The target is a DUF6884 domain-containing protein from Methanobacterium, and the sequence here may be just one domain of it.

Target sequence: MKSLCIISCGKKKIWDENPEAGPVKAENLYTGSFTRKCIQYAKKSDFDSWCILSAKYGFLFPDEVVQGQYTECFHNKTSNPITLKNLFLQIKFKELDKCEKITILGGNYYTHMMKKLFSEKEVLNPLNGCKGIGHMMKKLNGLIDTASL

Starting design, a 73-residue minibinder: NDELDAIDKGLAFLREELHKEIDPDKDEEAEDLFEAIFSALFQALLEMAAKNPKGIPKKDLMKAYRKVMKKHQ

Structure prediction before any mutation:
């Protein structure tokens, strides 16, 4: 695996809309439009793999199954999100440090996090410079339109 | 390593402090503001942890917090 796309977690999960959905694959976990667009971009692009950065589970690859609802969030006061130390351990255990290129989709916080965790790797955020989620959505729509060319 | 532990402790402290002033769950504008400020706090924290990998005093975290909040007022 030479290139990995990491998608920042969304807030709205499948169980917010359907409490009885049961276990789901990580690729179906989030229902918000930003996260769905990120997944669309990742699938249309030529990345070797993509995953979601979960505040509870860390790096979730698309086929990994999540058993149910959780509240952990990187920005929620009442949550206890996964630590950078534990994310770093996952990078080693899952051998993600063998990637040469990391693409992160999300706000600047996630870019700083990935640059710290994947030091000495090329880390790129195609949404860099955006002022908020609305601006990121517009940029992402443009990237999706050109990803197939 | 000690630096990642220092960063994680600083993140928990700064997250709690910012929540006293901004509720990111209120609306989209509040969420965008929280993310922008917390990102700036995290960048400052990374710089402090590089210089103090064994731990960052709470007073230094508060000094950085007040400096960042002043820029966003």
């Amino acid at each position: 695996m030479k290139s990995l796309c990491i998608i920042s977690c969304g807030k709205k999960k499948i169980w917010d809309e359907n409490p009885e959905a049961g276990p789901v694959k990580a690729e179906n976990l989030y229902t918000g439009s930003f996260t769905r667009k990120c997944i669309q971009y990742a699938k249309k692009s030529d990345f070797d793999s993509w995953c979601i950065l979960s505040a509870k589970y860390g790096f979730l690859f698309p086929d990994e199954v999540v058993q149910g609802q959780y509240t952990e969030c990187f920005h929620n006061k009442t949550s206890n999100p996964i630590t950078l130390k534990n994310l770093f351990l996952q990078i080693k255990f899952k051998e993600l440090d063998k990637c040469e290129k990391i693409t992160i989709l999300g706000g600047n916080y996630y870019t700083h996090m990935m640059k710290k965790l994947f030091s000495e790797k090329e880390v790129l955020n195609p949404l860099n410079g955006c002022k908020g989620i609305g601006h990121m959505m517009k940029k992402l729509n443009g990237l999706i339109d050109t990803a197939s060319l | 390593n000690d630096e990642l532990d220092a960063i994680d402790k600083g993140l928990a402290f700064l997250r709690e402090e910012l929540h006293k002033e901004i509720d990111p769950d209120k609306d989209e504008e509040a969420e965008d503001l929280f993310e922008a400020i917390f990102s700036a706090l995290f960048q400052a924290l990374l710089e402090m942890a590089a210089k103090n990998p064994k731990g960052i005093p709470k007073k230094d975290l508060m000094k950085a917090y007040r400096k960042v909040m002043k820029k966003h007022q």

The target's site combines a largely hydrophobic helical patch (Leu84, Phe88, Tyr109, His112, Met113) with the positive charges of Lys11, Lys85 and Lys116. A loop from Phe74 to Thr83 and the Gly132–Ile133 turn offer backbone for hydrogen bonds. The binder meets this surface mainly with its first two helices.

All structures and effects on binding described here are predicted by computer, not measured in a laboratory. Each trial starts from the best design so far, and its swaps are dropped unless stated otherwise.

## Trial 1

D8E + P24A + E28D + F34L is predicted to be strongly deleterious. The variant cannot be placed reliably on the target. In the starting design, binder Asp8 hydrogen-bonds to the backbone of target Leu84 and Lys85, and a longer glutamate may overshoot. The accompanying swaps cloud that inference, notably the loss of binder Phe34's ring against target His75.

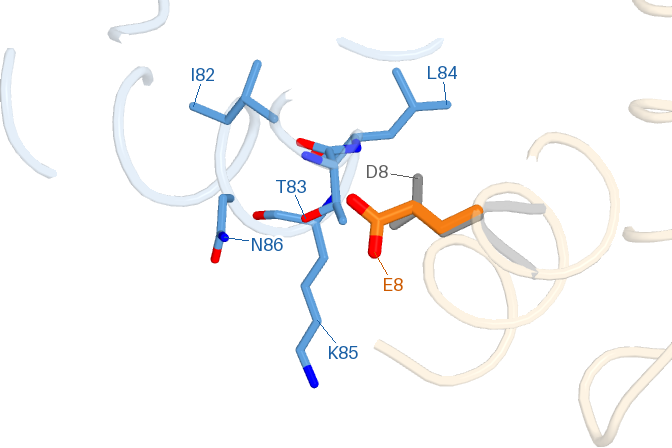
D8E laid onto the earlier pose near target Thr83, Leu84 and Lys85, with the old side chain gray, the new one orange and target residues blue. Only one of the repeated predictions is pictured each time, with dashes for its possible hydrogen bonds; the discussion ignores those that don't recur across predictions.

## Trial 2

With A36D + F42L, computed binding goes down sharply. Leucine at binder position 42 keeps target Tyr109 and His112 but loses Leu84 and Met113, and binder Glu35 loses its backbone hydrogen bonds. Position 36 has no stable contact either way, so any harm from its new charge would be indirect. Neither swap can be singled out.

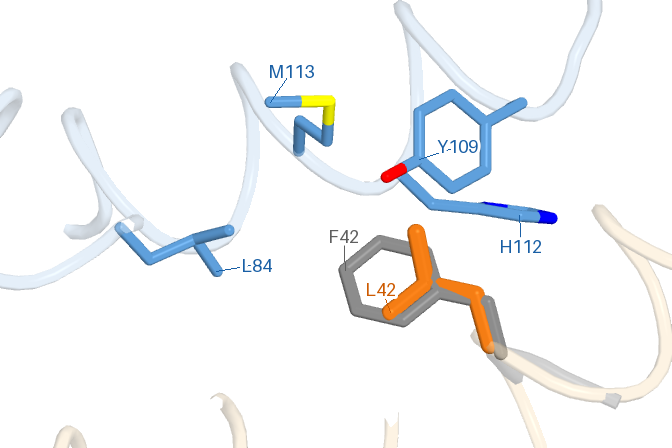
F42L among target Leu84, Tyr109, His112 and Met113.

## Trial 3

E3Q + L4D underperforms badly in silico. No dependable binding mode emerges. Binder Glu3 gives up the charge that pairs with target Lys116, while Leu4, which lies against target Lys85 and Phe88, becomes an acid. Burying a carboxylate beside an aromatic ring is plausibly costly.

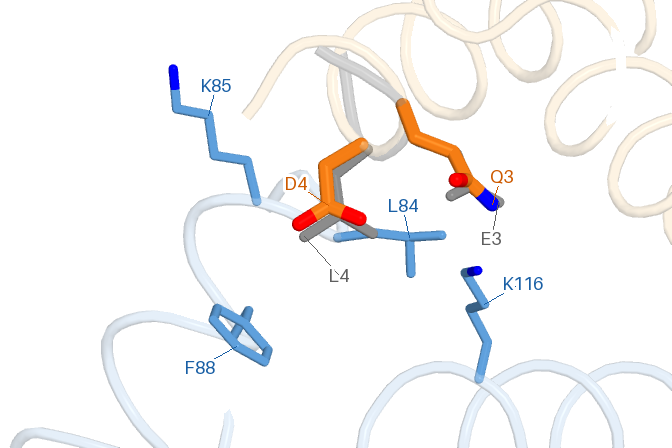
L4D and E3Q laid onto the earlier pose by target Lys85, Phe88 and Lys116.

## Trial 4

L11F + H19E + F38D + L46Q sends computed binding far down. The variant's position is uncertain. Binder Phe38, against target His75 and Tyr109, and Leu46, against target Lys116, both turn polar, probably weakening hydrophobic packing. Binder Leu11 also grows beside target Leu84, and His19 gives up its loop-binding ring.

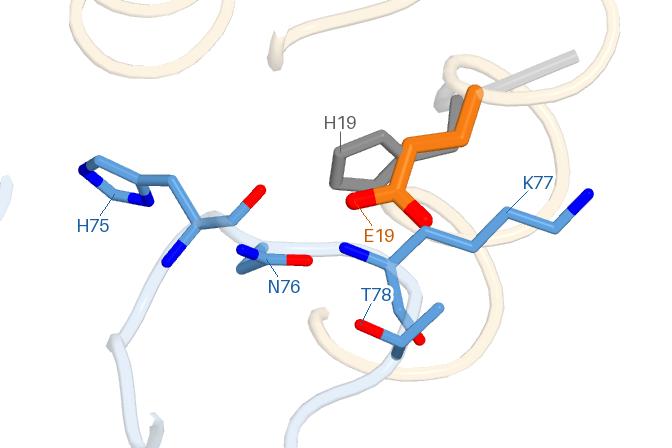
H19E laid onto the earlier pose beside target His75, Asn76 and Lys77.

## Trial 5

I7E + H19E + S39F + F42L is predicted to be highly deleterious. Again the complex is poorly defined. Binder Ile7 becomes charged next to hydrophobic target Leu84. Binder Ser39 sits close enough to bond to target Tyr109's backbone, so phenylalanine may not fit there.

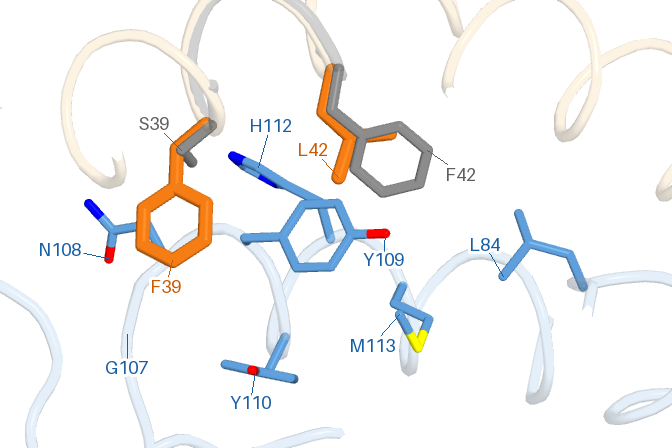
S39F and F42L laid onto the earlier pose near target Asn108, Tyr109 and His112.

## Trial 6

F42L + L46I outperforms the starting design in silico, and both swaps are carried forward. Binder Leu42 contacts target Tyr109, His112 and Met113, while Ile46 keeps Lys116 and adds His112. Target Leu84, no longer reached from position 42, gains a contact with binder Leu4.

These neighbors, a helical turn apart, may fit the patch better as a pair. Evidently F42L's earlier company mattered, since leucine itself can be accommodated.

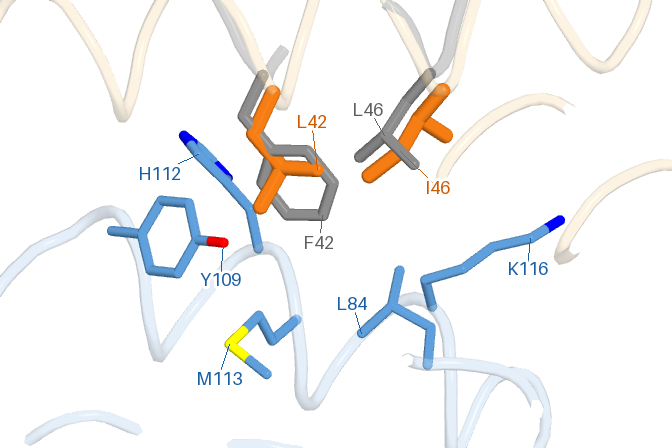
F42L and L46I by target Tyr109, His112, Met113 and Lys116.

## Trial 7

For E31Y + S39G, computed binding goes down steeply. In the best design so far, binder Glu31 forms a salt bridge with target Lys11; tyrosine instead meets target Ile133 and Met136. Glycine at binder position 39 loses serine's contacts with target Asn108 and Tyr109, and binder Ile7 leaves target Leu84. The binder may have shifted, but no single loss is established as the cause.

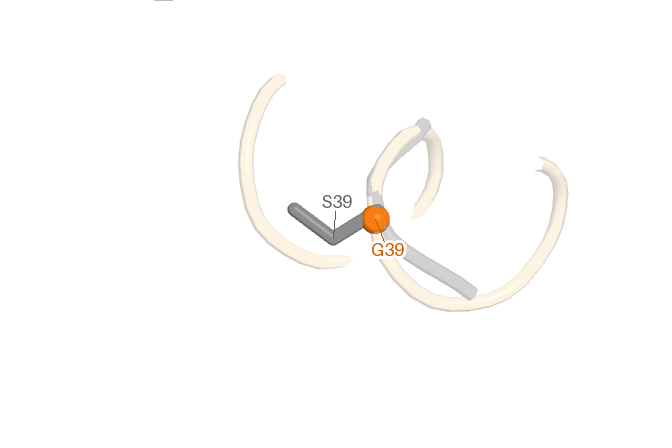
S39G with the old binder laid onto the new pose, where no target residue is close enough to be drawn.

## Trial 8

D2S + K9E + S39G + A40D is predicted to be beneficial, and this variant becomes the best design so far. Binder Gly39 only grazes target Tyr109 and His112, giving up serine's hydrogen bond, and the other swapped positions make no lasting contact. The contacts therefore do not explain the gain. A more negative binder might suit this lysine-rich site, but that remains an inference.

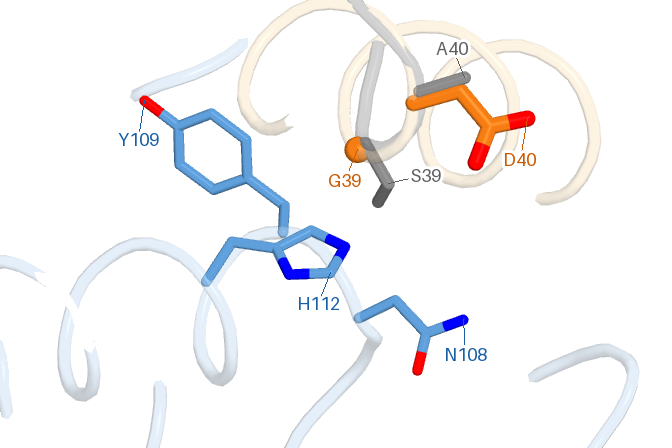
S39G and A40D near target Asn108, Tyr109 and His112.

## Trial 9

E16D + I22V is predicted to be neutral and is not kept. Binder Asp16 brushes target Lys77, position 22 stays off the interface, and binder Glu35 gains a hydrogen bond to target His75. These conservative, peripheral swaps seem to matter little.

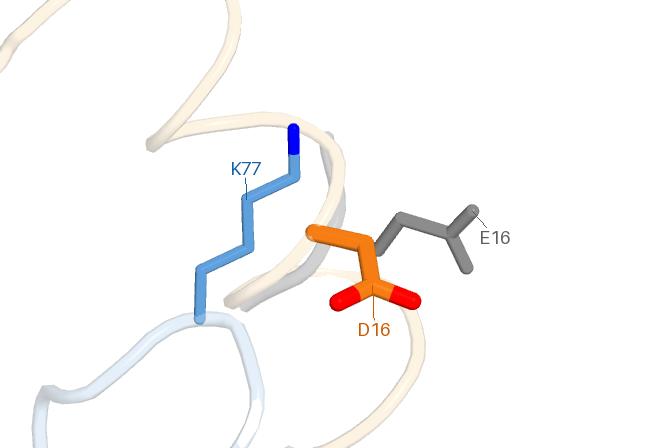
E16D near target Lys77.

## Trial 10

E16D + E31Y leaves computed binding about unchanged. Binder Asp16 again skims target Lys77, while Tyr31 trades the salt bridge with target Lys11 for contact with His75. That bridge appears dispensable here. Tyr31 and Gly39 now coexist without penalty, so their poor showing in trial 7 seems to depend on the surrounding sequence.

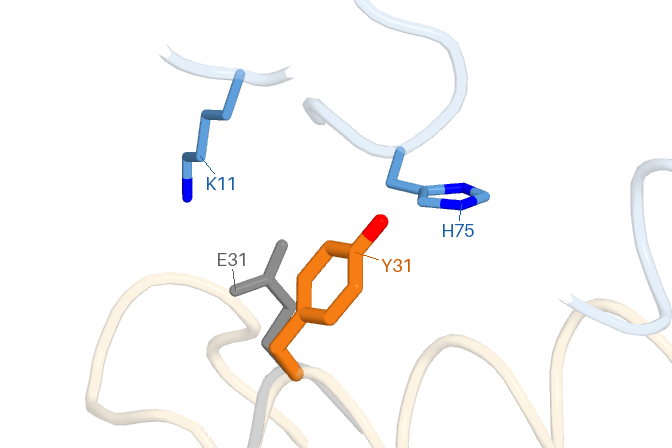
E31Y with target Lys11 and His75.

## Trial 11

L4I + D5E + L11Q + E35K underperforms by a wide margin in silico. Its placement is unreliable. Binder Leu4 nestles among target Leu84, Lys85, Phe88 and Lys116, where isoleucine's branching may fit poorly. The other swaps lengthen the acid paired with target Lys85, put a polar group near Leu84 and bring a positive charge beside His75.

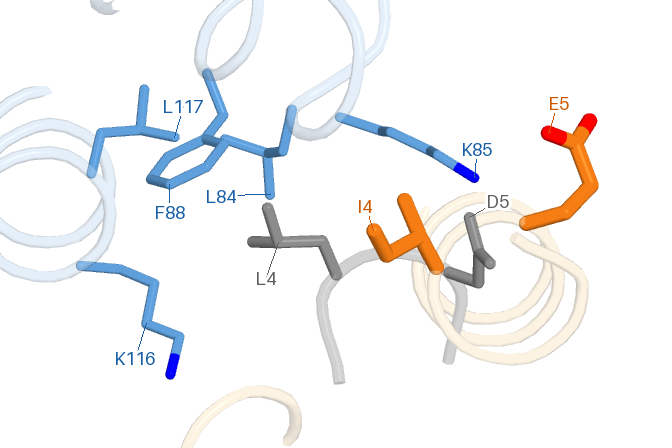
L4I and D5E laid onto the earlier pose by target Leu84, Lys85 and Phe88.

## Trial 12

Computed binding goes down heavily with D8E + L11M + D32L + G39Y. No trustworthy complex results. Binder Asp8 is lengthened again, and Asp32 loses the carboxylate that bonds to target Ile133's backbone. Tyrosine at binder position 39 may also crowd target Tyr109, as suspected for phenylalanine.

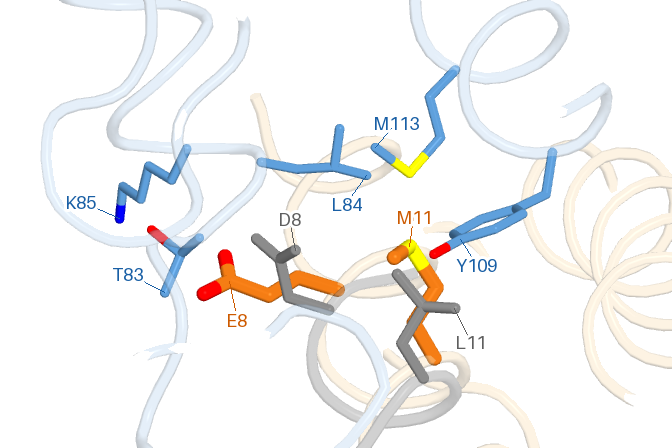
D8E and L11M near target Thr83, Leu84, Lys85 and Tyr109.

## Trial 13

D8W + Q43T is predicted to be severely deleterious. The binder finds no clear seat. Its Asp8 accepts hydrogen bonds from the backbone where the target's helix begins at Leu84, a role tryptophan's side chain cannot fill. Shortening binder Gln43, which rests against target His112, may contribute too.

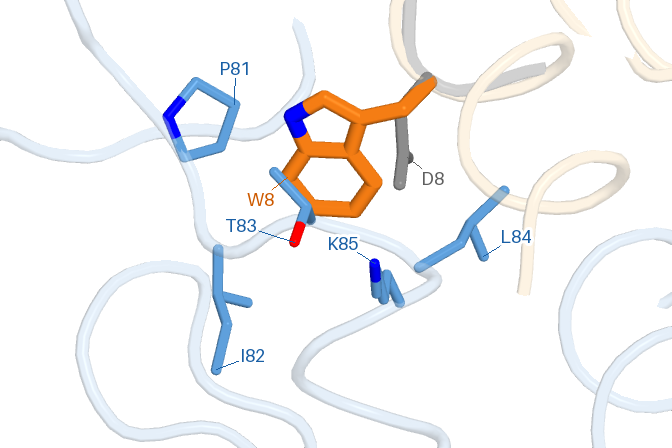
D8W laid onto the earlier pose beside target Thr83, Leu84 and Lys85.

## Trial 14

L4V + I7Y + D8Y + D25E greatly underperforms in silico. The docking is again doubtful. Valine shortens binder Leu4's reach toward target Phe88, while bulky rings replace Ile7, by target Lys116, and the backbone-bonding Asp8. This reshaping of the first helix seems a likelier cause than D25E, which keeps an acid near target Lys11.

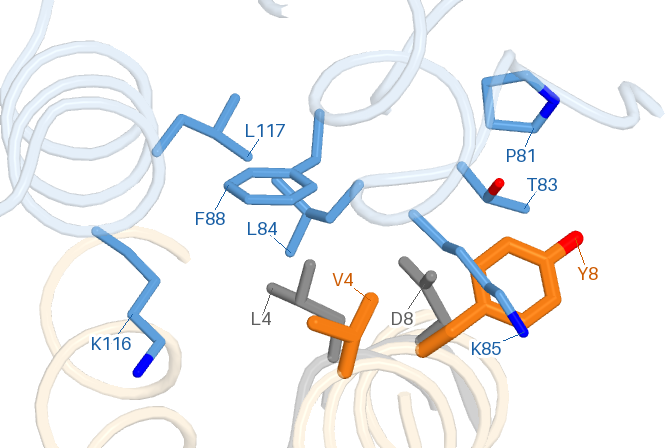
L4V and D8Y laid onto the earlier pose near target Thr83, Leu84, Lys85 and Phe88.

## Trial 15

G39F + Q43N brings a large drop in computed binding. No convincing arrangement is found. Every variant with an aromatic ring at binder position 39 has fared this way, suggesting little room beside target Tyr109. Still, the shorter Asn43 could also lose its hold on target His112.

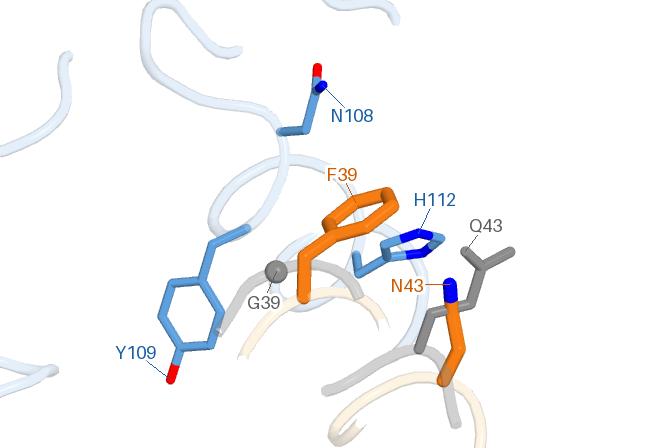
G39F and Q43N laid onto the earlier pose by target Asn108, Tyr109 and His112.

## Trial 16

H19F + D32A + L33E + I46L is predicted to be deleterious, though less drastically. Binder Phe19 lies along target His75, Asn76 and Lys77 but cannot make histidine's backbone hydrogen bonds. Binder Ala32 loses target Gly132 and Ile133, while Leu46 keeps isoleucine's partners and position 33 stays out of contact. New contacts with target His75 apparently do not compensate.

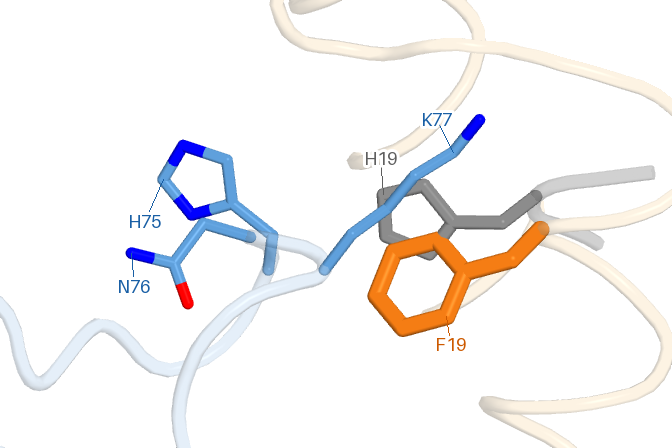
H19F against target His75, Asn76 and Lys77.

## Trial 17

N1Y + F34Q underperforms in silico. Binder position 1 loses a faint contact with target Lys85. Binder Gln34 stays against target His75 and adds a hydrogen bond to its backbone. The contacts do not account for the decline, though phenylalanine may bury more surface or better support the binder's fold.

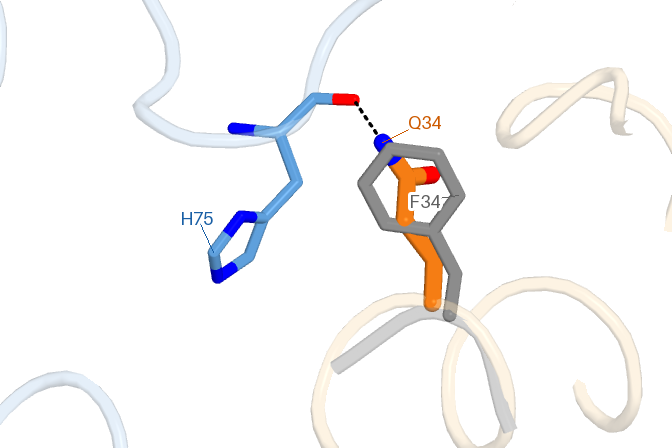
F34Q beside target His75.

## Trial 18

With N1Q + D8N + D32M + F38L, computed binding goes far down. Binder Asn8 keeps the backbone bond to target Leu84 but loses the one to Lys85, and Met32 cannot bond to target Ile133. Binder Leu38 retains phenylalanine's partners, and position 1 was only marginally involved. The lost acids are the likeliest explanation, since negative charges suit the exposed backbone NH groups at helix starts.

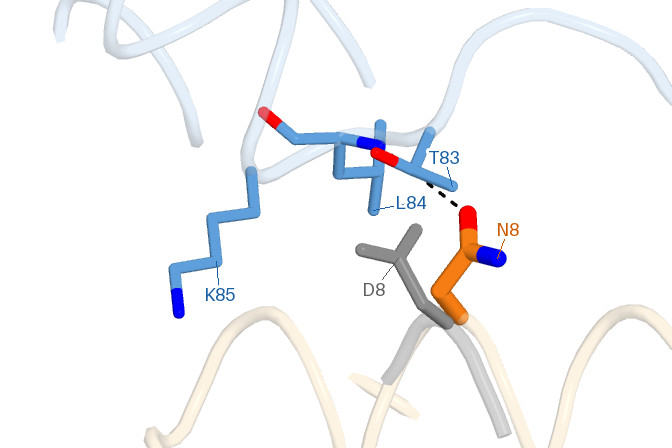
D8N by target Thr83, Leu84 and Lys85.

## Trial 19

N1D + R15V + D32L + I46L is predicted to be strongly deleterious. Binder Val15 touches target His75 but lacks arginine's bond to the Phe74 backbone and its contact with Pro81, and binder His19 loses target Lys77. Binder Leu32 touches target Gly132 and Ile133 without hydrogen bonding. Positions 1 and 46 keep their partners, so the lost polar anchors are the main suspects.

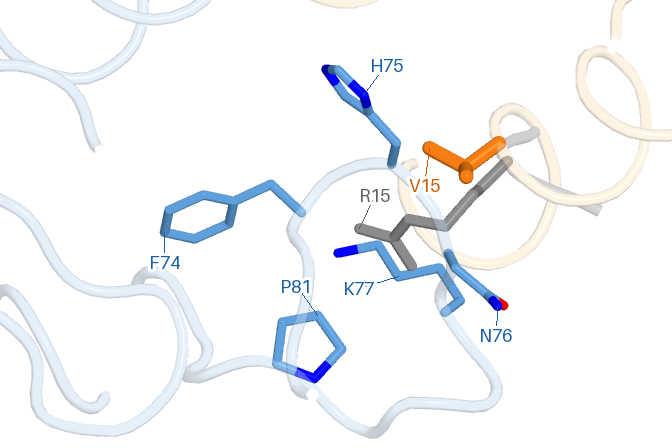
R15V near target Phe74, His75 and Pro81.

## What this target wants

The best design overall comes from trial 8 and carries D2S + K9E + S39G + A40D + F42L + L46I. It outperforms the start in silico, and its interface is predicted with confidence.

Final design: NSELDAIDEGLAFLREELHKEIDPDKDEEAEDLFEAIFGDLLQALIEMAAKNPKGIPKKDLMKAYRKVMKKHQ

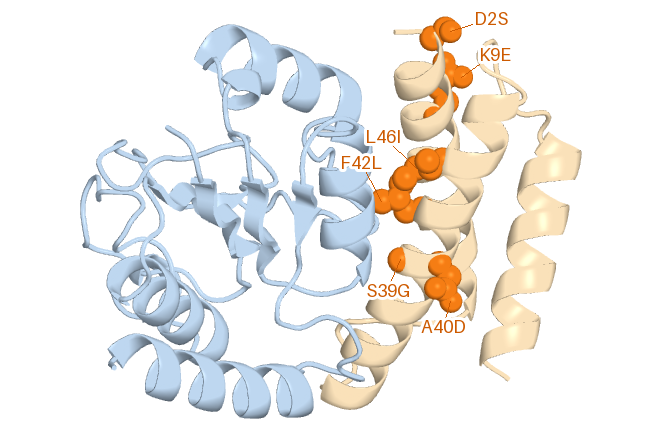
The final complex, with the target pale blue, the binder pale orange and side chains that differ from the start as orange spheres.

Because swaps always came in groups, preferences at single positions are inferences. The predictions favor a hydrophobic center: binder Leu4 by target Leu84 and Phe88, Phe34 and Phe38 against target His75, and Leu42 with Ile46 along target Tyr109, His112 and Lys116. Binder position 39 appears to need a small residue, glycine or serine.

Around that center, they favor side chains that bond to the target's backbone: binder Asp8 and Asp32 at the helix starts, and Arg15 and His19 along the Phe74–Lys77 loop. Binder acids at positions 3, 5 and 25 complement the target's lysines, while positions 16, 22 and 31 look more forgiving.

The predictions argue against aromatic bulk at binder position 39, charges in place of hydrophobic contact residues, and replacing the backbone-bonding side chains, even with a close relative in the case of Asp8.